The starting design was a nanobody (VHH) modelled against a bacterial YlxR domain-containing protein, which it engaged through all three complementarity-determining regions (CDRs) and part of its framework.

Target sequence: MKVKKIPLRMCTGCMEMKPKKELIRVVRSQDGEVSMDLTGKKSGRGAYICKDIECLEKAFKTKRLSRNLDAVIDEEIYNRLREEIINE

Starting nanobody sequence: EVQLVESGGGVVQPGGSLRLSCAASGFSFDYNQSSWVRQAPGKGPEWVSSIFRKDGSEMYADSVKGRFTISRDNSKNTLYLQMNSLRPEDTALYYCAKDLGEGGELERSSQGTLVTVSS

In silico complex, binder last:
Amino acid sequence: MKVKKIPLRMCTGCMEMKPKKELIRVVRSQDGEVSMDLTGKKSGRGAYICKDIECLEKAFKTKRLSRNLDAVIDEEIYNRLREEIINE
Amino acid sequence: EVQLVESGGGVVQPGGSLRLSCAASGFSFDYNQSSWVRQAPGKGPEWVSSIFRKDGSEMYADSVKGRFTISRDNSKNTLYLQMNSLRPEDTALYYCAKDLGEGGELERSSQGTLVTVSS
């Protein structure tokens, strides 16, 4: 019997394993720019968060998002990501 | 192809210790994030611990913090989980994952290693 393949990822905010489709991918591009990847097709290093502003805030404050992306995420970048979630 | 082989599980009394190993072939554990995940009977998978390539920093689930230690030996391409002060609720199938961020669907070729903590 084949093992069911469910692409699970960890939300860096709440630290729960969830199906990839329930999460938002944040990407650090090869140029170092951090942005939201709404299609899953942006190139670069990715990290995941729930579709929830509180999870983004926790991932930022605990430095988990920075650590997962290997990138500096300052308040300007955080606020841009926050606006992208709201406008989603 | 990437293969992961977990070992070191077994039956142990509460308060005991076990050291789990995850040997990899086909890739290096110096990838961005390497993790241990466990799944108790009838429950979904639960993240346990991760170690990061950049700075070797370690993260732990609150339920295991202070009791478990993750480590990595790049010369042996092996990820470890030292488990101390084991409790019955730590009973689960433990397996490793090379990257919880990217990778898409990965066919898990490993069976994991079972840890049973019973009085």

Residues were numbered sequentially along each chain, without an antibody scheme. In the nanobody framework, Pro45 and Trp47 covered a hydrophobic patch formed by target Leu8, Met10 and Met15. Asn32 of CDR1 met target Arg45 and Asn68. In and beside CDR2, Phe52 lay against helical target residues Arg67 and Asn68, Lys54 paired with target Asp70, and Met59 touched target Met15 and Arg64. CDR3 ran along the target's basic N-terminal region, with Glu102 forming a salt bridge to target Arg25. All structures, and every gain, loss or lack of change described here, were computed rather than measured.

F52Y with S57D, both in CDR2, left predicted binding about the same. Phe52 had rested on target Arg67 and Asn68, while Ser57 had only grazed Arg67. The variant could not be placed reliably, so any pairing of the new aspartate with that arginine remained unknown. The starting design stayed the baseline.

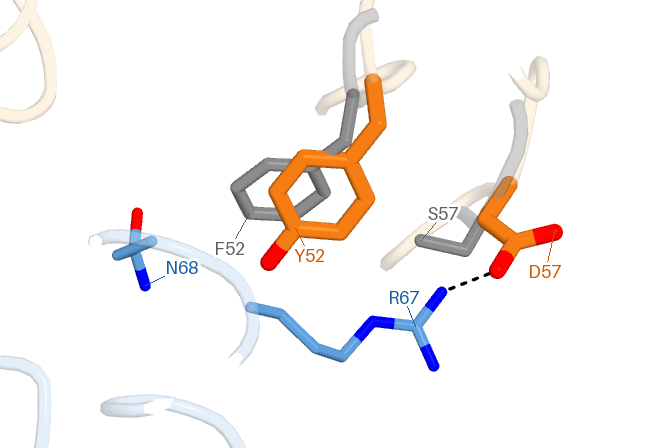
F52Y and S57D near target Arg67 and Asn68, with old side chains in gray, new ones in orange and target residues in blue. Each close-up shows one of several predicted models, with close polar atoms joined by dashes; the text counts only contacts that most of the models share.

Combining N32E in CDR1 with G104Y in CDR3 made little difference by the score, and neither was retained. Asn32 had hydrogen-bonded to the backbone of target Asn68, and the Gly104 backbone to target Arg9. No dependable pose showed whether those bonds survived.

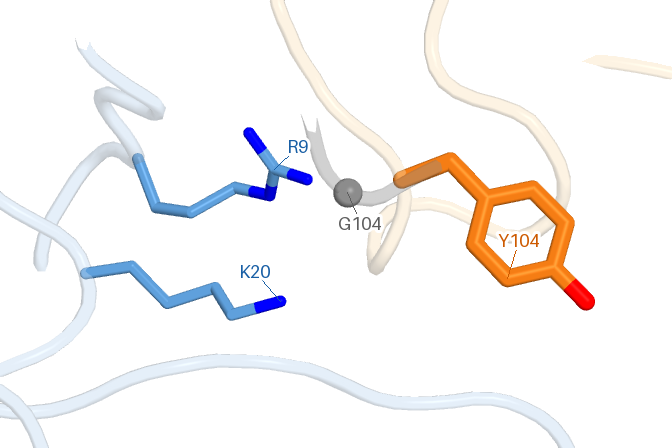
G104Y laid onto the baseline pose, with target Arg9 and Lys20.

F52Q with G104E was predicted to impair binding and was discarded. Glutamine removed an aromatic ring from beside the target helix, while glutamate replaced a flexible glycine next to target Arg9. Either could have been costly, but the pose was too uncertain to tell.

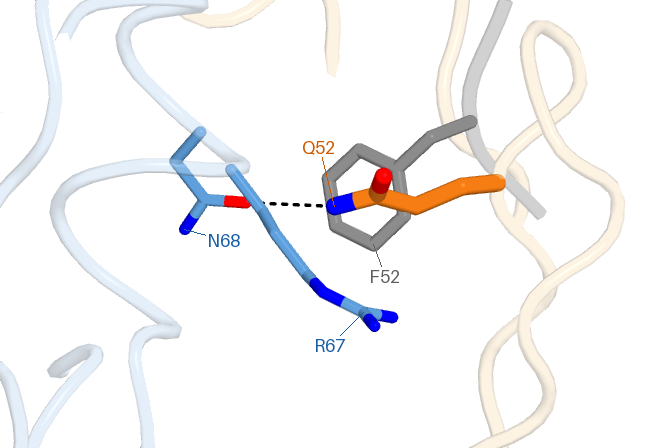
F52Q beside target Arg67 and Asn68.

When F52Q was paired with E105Y, predicted affinity decreased, and the baseline stood. Glu105 of CDR3 had contacted target Pro7; the new contacts were unresolved. Because both Gln52 variants fared poorly, loss of the ring was a plausible shared cause.

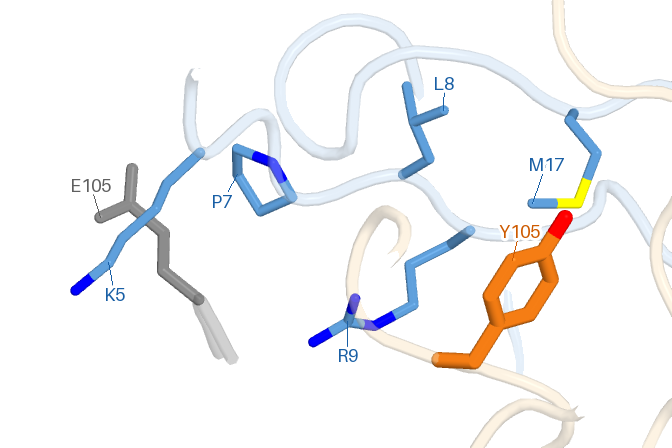
E105Y laid onto the baseline pose, near target Lys5, Pro7 and Arg9.

The variant carrying F52Y and S57Y was superior by the score and became the baseline. Tyr52 preserved the packing on target Arg67 and Asn68 and added a hydrogen bond to Asn68, while Tyr57 settled against Arg67. In a shifted pose, nanobody Gln33, Asp55 and Glu102 gained polar contacts with target Asn68, Arg67 and Arg45, respectively, although Glu102 released target Arg9 and Arg25. Only position 57 distinguished this variant from F52Y with S57D, suggesting that a ring against the arginine suited this site better than a carboxylate.

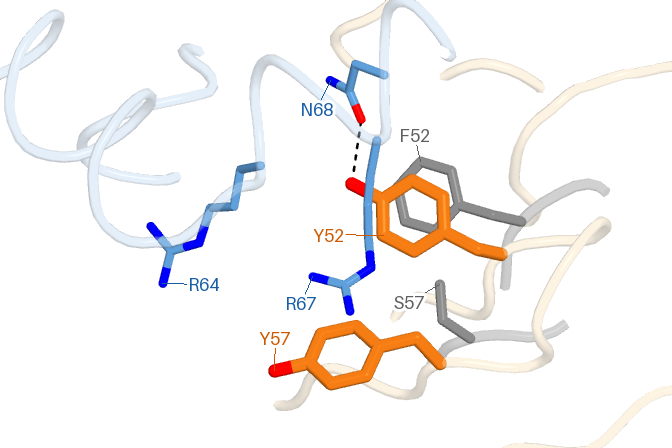
F52Y and S57Y with target Arg64, Arg67 and Asn68.

L100S and E107Y, both in CDR3, were together predicted to boost binding and were carried forward. Ser100 gave up the leucine's contacts with target Met10 and Met17, but Tyr107 lay against target Val3 and Lys5, where glutamate had merely brushed the lysine. The nanobody moved, bringing its Val2 and Leu4 onto target Val3 and its Val37 onto target Met17. This added nonpolar burial may have outweighed the losses, which included the salt bridge from Glu102 to target Arg45.

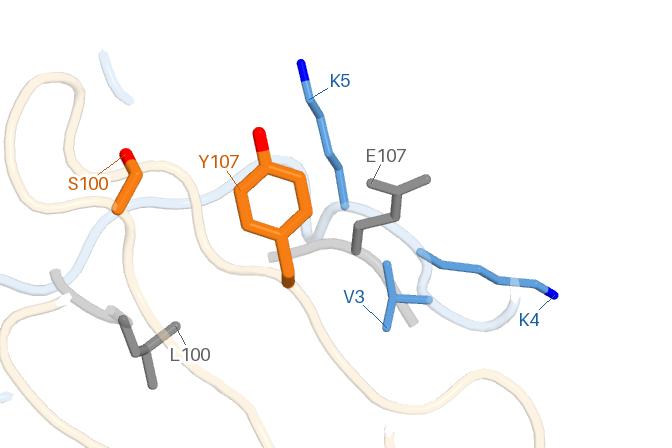
E107Y and L100S, with the old binder laid onto the new pose, and target Val3, Lys4 and Lys5.

With G104Y and Y107F, the nanobody was predicted to bind far worse, and both were rejected. Tyr104 lost the glycine's backbone bond to target Arg9, and Phe107 kept only a glancing contact with target Lys5. As the pose changed, framework packing on target Val3 disappeared, as did the backbone bond between nanobody Leu106 and target Ile6. Bulk at 104 or the missing hydroxyl at 107 may have loosened the hold on the target's N-terminal segment.

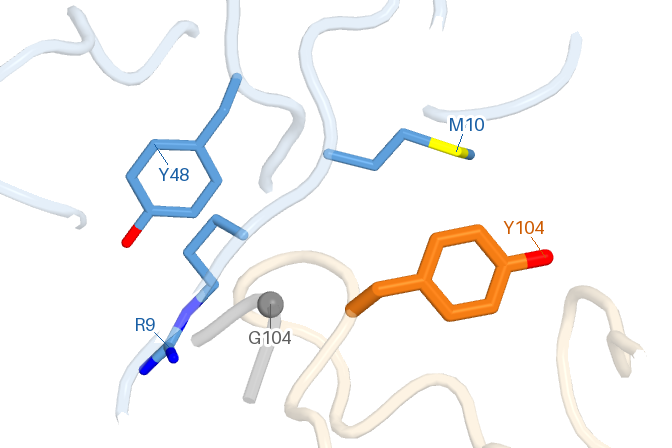
G104Y with target Arg9, Met10 and Tyr48.

Y57R with L106K was predicted to diminish binding sharply and was not kept. Tyr57 had covered target Arg67, and Leu106 had nestled against target Ile6. No reliable pose emerged, but exchanging these packing groups for cations near an already basic surface probably introduced repulsion.

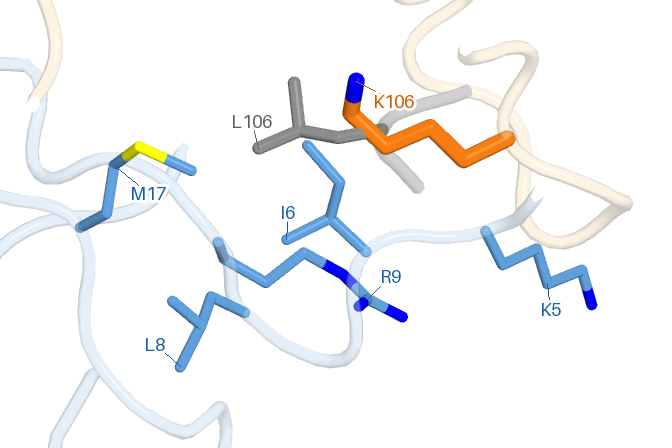
L106K laid onto the baseline pose, near target Lys5, Ile6, Leu8 and Arg9.

The CDR3 mutations G101Y and G103V left predicted affinity essentially unchanged and were not adopted. Tyr101 lost the backbone hydrogen bond to target Gly46. Val103 took over that bond and touched target Asn68, in place of the glycine's bonds to target Arg9 and Tyr48. The loop appeared to have traded one set of contacts for a comparable one.

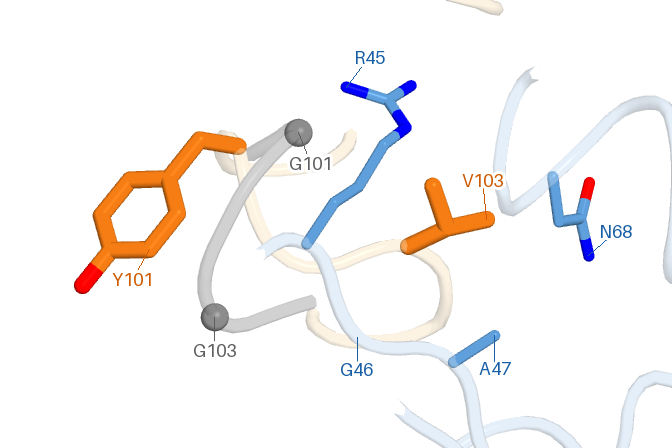
G103V and G101Y, with the old binder laid onto the new pose, and target Arg45, Gly46 and Asn68.

G103E with E105R was inferior by the score, leaving the baseline in place. Glu103 maintained the backbone bonds to target Arg9 and Tyr48. Arg105 still lay against Arg9 and also reached target Lys5, but it put a positive charge close to Arg9, making repulsion the likelier explanation.

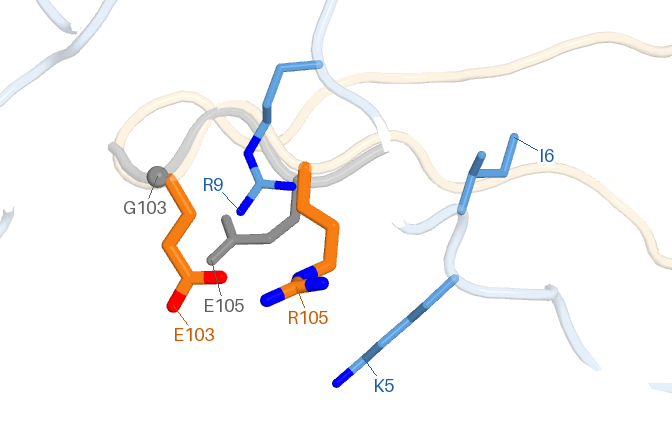
E105R and G103E with target Lys5, Ile6 and Arg9.

Introducing Y52D and E105S caused a large decrease in predicted affinity, and the pair was dropped. Asp52 formed a salt bridge to target Arg67 but surrendered the tyrosine's packing and its hydrogen bond to target Asn68. Ser105 exchanged packing on target Arg9 for a hydrogen bond, and nanobody Ser110 lost its bonds to target Lys2. The new polar contacts apparently could not replace those of the larger side chains.

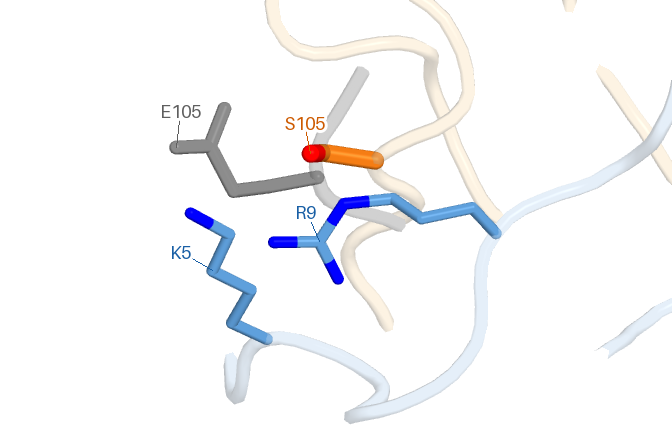
E105S beside target Lys5 and Arg9.

D30S in CDR1 with D55Y in CDR2 was predicted to impair binding and was set aside. The aspartates had formed salt bridges with target Arg45 and Arg67, respectively, whereas neither replacement held a persistent contact. New bridges from nanobody Arg53 to target Asp70 and from nanobody Asp99 to target Arg45 seemed insufficient compensation.

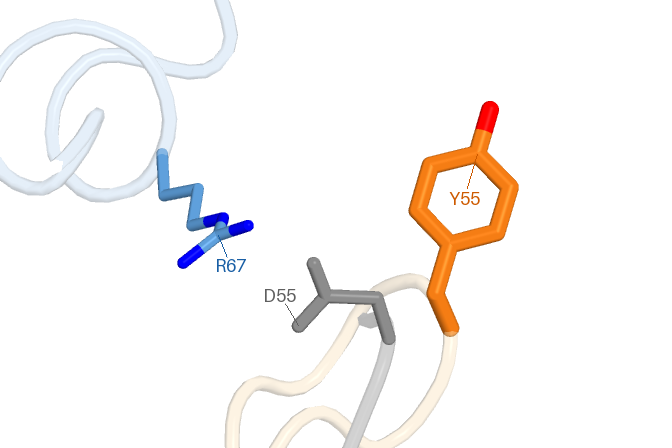
D55Y beside target Arg67.

The G103Q and G104E variant was predicted to bind worse than the baseline, which was retained. Both positions kept backbone bonds to target Arg9, and Glu104 added a salt bridge to target Arg25 and contacts with target Gly46 and Tyr48. Hydrogen bonds were lost from position 103 to Tyr48 and from nanobody Ser110 to target Lys2. On balance, the contacts did not explain the decline.

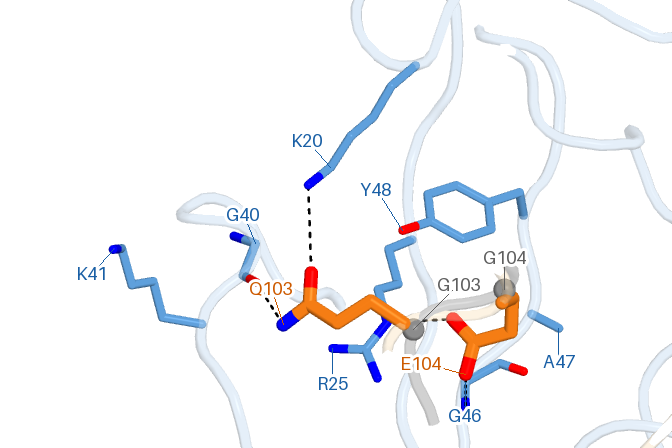
G104E and G103Q with target Arg25, Gly46 and Tyr48.

Y57F with E102D was predicted to improve binding, and this variant became the baseline. Phe57 still covered target Arg67, suggesting that the hydroxyl was dispensable. Glu102 had contacted target Gly44 and bonded to target Arg25 through its own backbone. The shorter Asp102 fitted against target Arg25, Gly46 and Tyr48, making a salt bridge to the first and hydrogen bonds to the others. That network probably accounted for the gain, although neither mutation was tested alone.

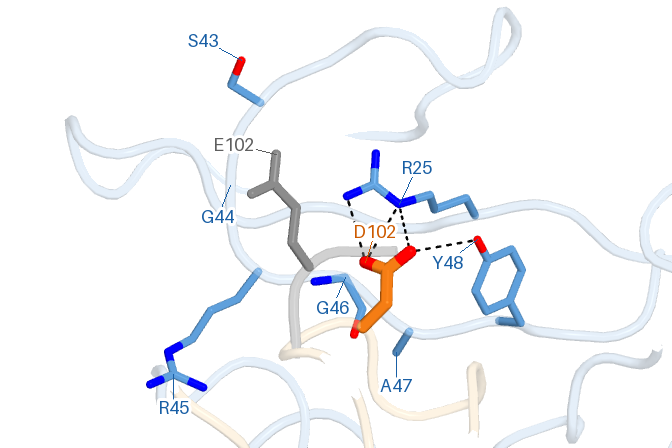
E102D among target Arg25, Gly44, Gly46 and Tyr48.

For Y52F with Y107D, predicted affinity decreased, so neither was kept. Phe52 preserved the helix packing but could not hydrogen-bond to target Asn68. Asp107 left target Val3 and Lys5 for a salt bridge with target Arg9, and in the altered pose the nanobody's N terminus lost contacts with target Met1 and Val3. Both changes could have contributed.

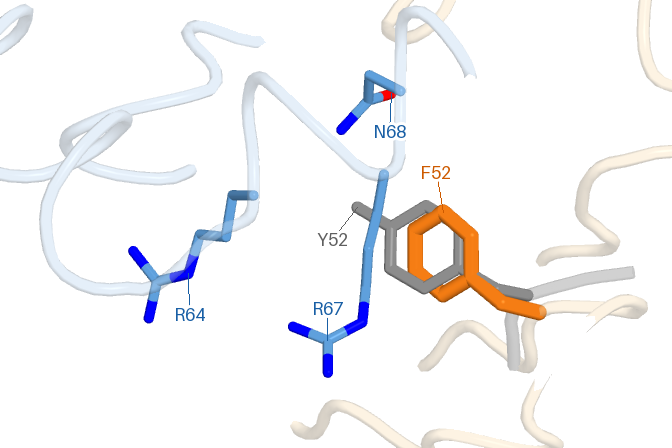
Y52F with target Arg64, Arg67 and Asn68.

G104K with R108N was far inferior by the score and was rejected. Asn108 kept the backbone bond to target Lys4 while removing a like charge beside it. Lys104, however, lost the glycine's backbone bond to target Met10 and approached target Arg25, whose salt bridge with nanobody Asp102 disappeared. A cation intruding on this basic site was the more plausible cause.

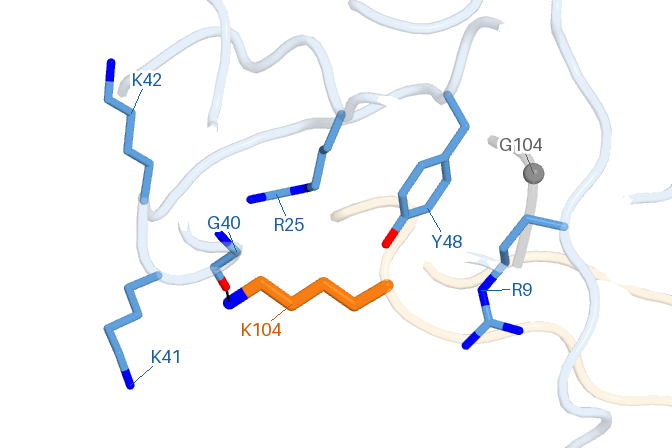
G104K, with the old binder laid onto the new pose, and target Arg9, Arg25 and Gly40.

Together, D30S and Y52D were predicted to diminish binding, and the baseline was unchanged. Ser30 lost the salt bridge to target Arg45, and Asp52 again replaced aromatic packing with an ion pair to target Arg67. Nanobody Asn32 also lost its hydrogen bonds to target Arg45 and Asn68, suggesting that the disturbance spread beyond the mutated sites.

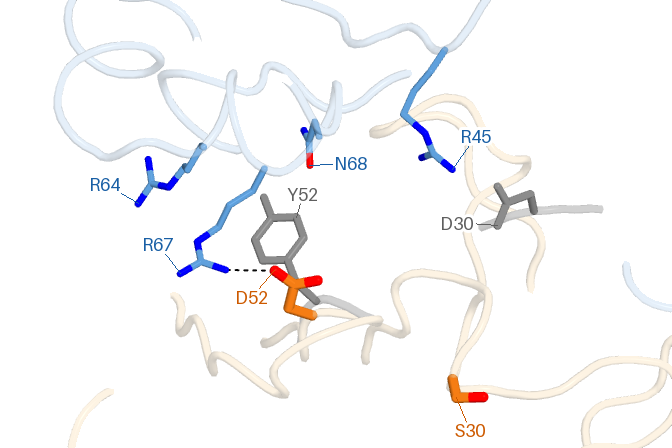
Y52D and D30S with target Arg45, Arg67 and Asn68.

D55E with F57E lowered predicted affinity greatly and was discarded. Asp55 and Phe57 had engaged target Arg67 through charge and packing, respectively. The glutamates could not be positioned with confidence, but the outcome suggested that extra negative charge was no substitute for the ring.

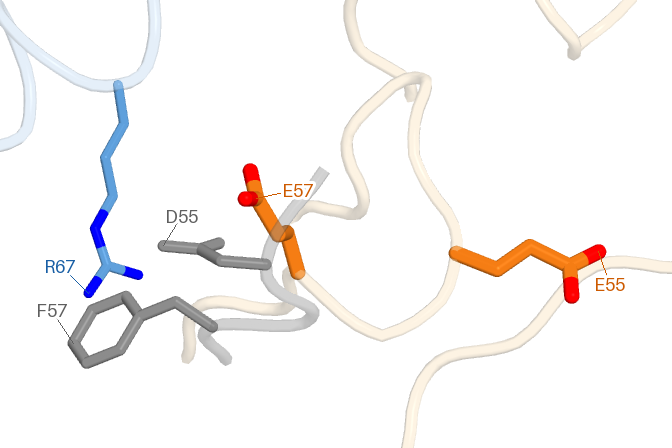
F57E and D55E beside target Arg67.

A variant bearing D55G and G104L was predicted to bind much worse and was not retained. Gly55 forfeited the salt bridge to target Arg67, and Leu104 leaned on target Met10 without the glycine's backbone bond. The pose shifted: nanobody Asp102 gained bonds to target Arg9, but framework contacts with target Met1 and Val3 were lost, which probably added to the cost.

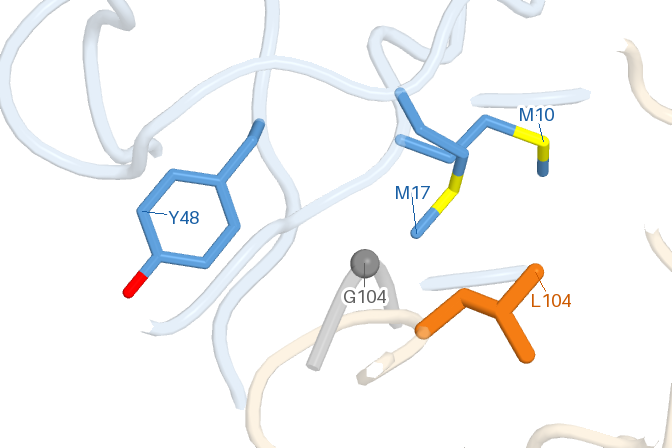
G104L with target Met10, Met17 and Tyr48.

The best design overall carried F52Y, S57F, L100S, E102D and E107Y. It was far superior to the starting design by the score, and its interface was predicted with confidence.

Final nanobody sequence: EVQLVESGGGVVQPGGSLRLSCAASGFSFDYNQSSWVRQAPGKGPEWVSSIYRKDGFEMYADSVKGRFTISRDNSKNTLYLQMNSLRPEDTALYYCAKDSGDGGELYRSSQGTLVTVSS

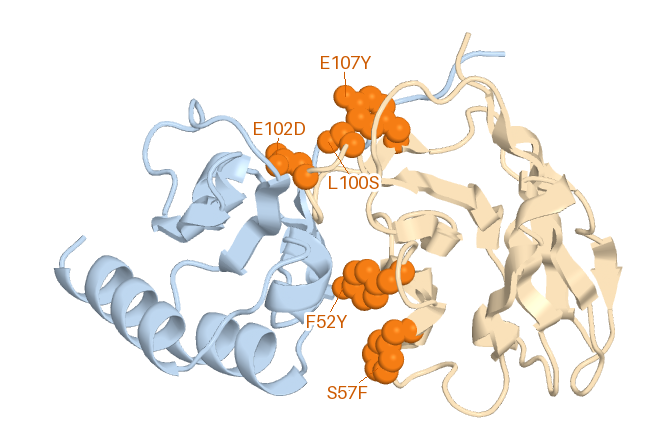
The whole final complex, with the target in pale blue, the nanobody in pale orange and side chains that differ from the start as orange spheres.

Because mutations were made in pairs, most preferences at single positions were inferred. At the target helix, the predictions favored aromatic residues at nanobody positions 52 and 57: tyrosine at 52, which could also hydrogen-bond to target Asn68, and phenylalanine or tyrosine at 57 against target Arg67. They also favored well-placed acids, with nanobody Asp30, Asp55, Asp102 and Glu105 facing target Arg45, Arg67, Arg25 and Arg9, respectively. Nonpolar framework residues Val37, Pro45 and Trp47 covered the target's methionine-rich patch, and a small serine was tolerated at nanobody position 100.

Along the target's N-terminal segment, the favored arrangement combined backbone hydrogen bonds from nanobody Gly104, Leu106 and Arg108 with packing of nanobody Tyr107, Val2 and Leu4 around target Val3. Position 104 appeared best left as glycine, since no variant that replaced it improved on its baseline. The predictions argued against adding cations near the target's arginines and lysines, removing the acids paired with them, or exchanging an interface aromatic for an acid, even where that created a salt bridge.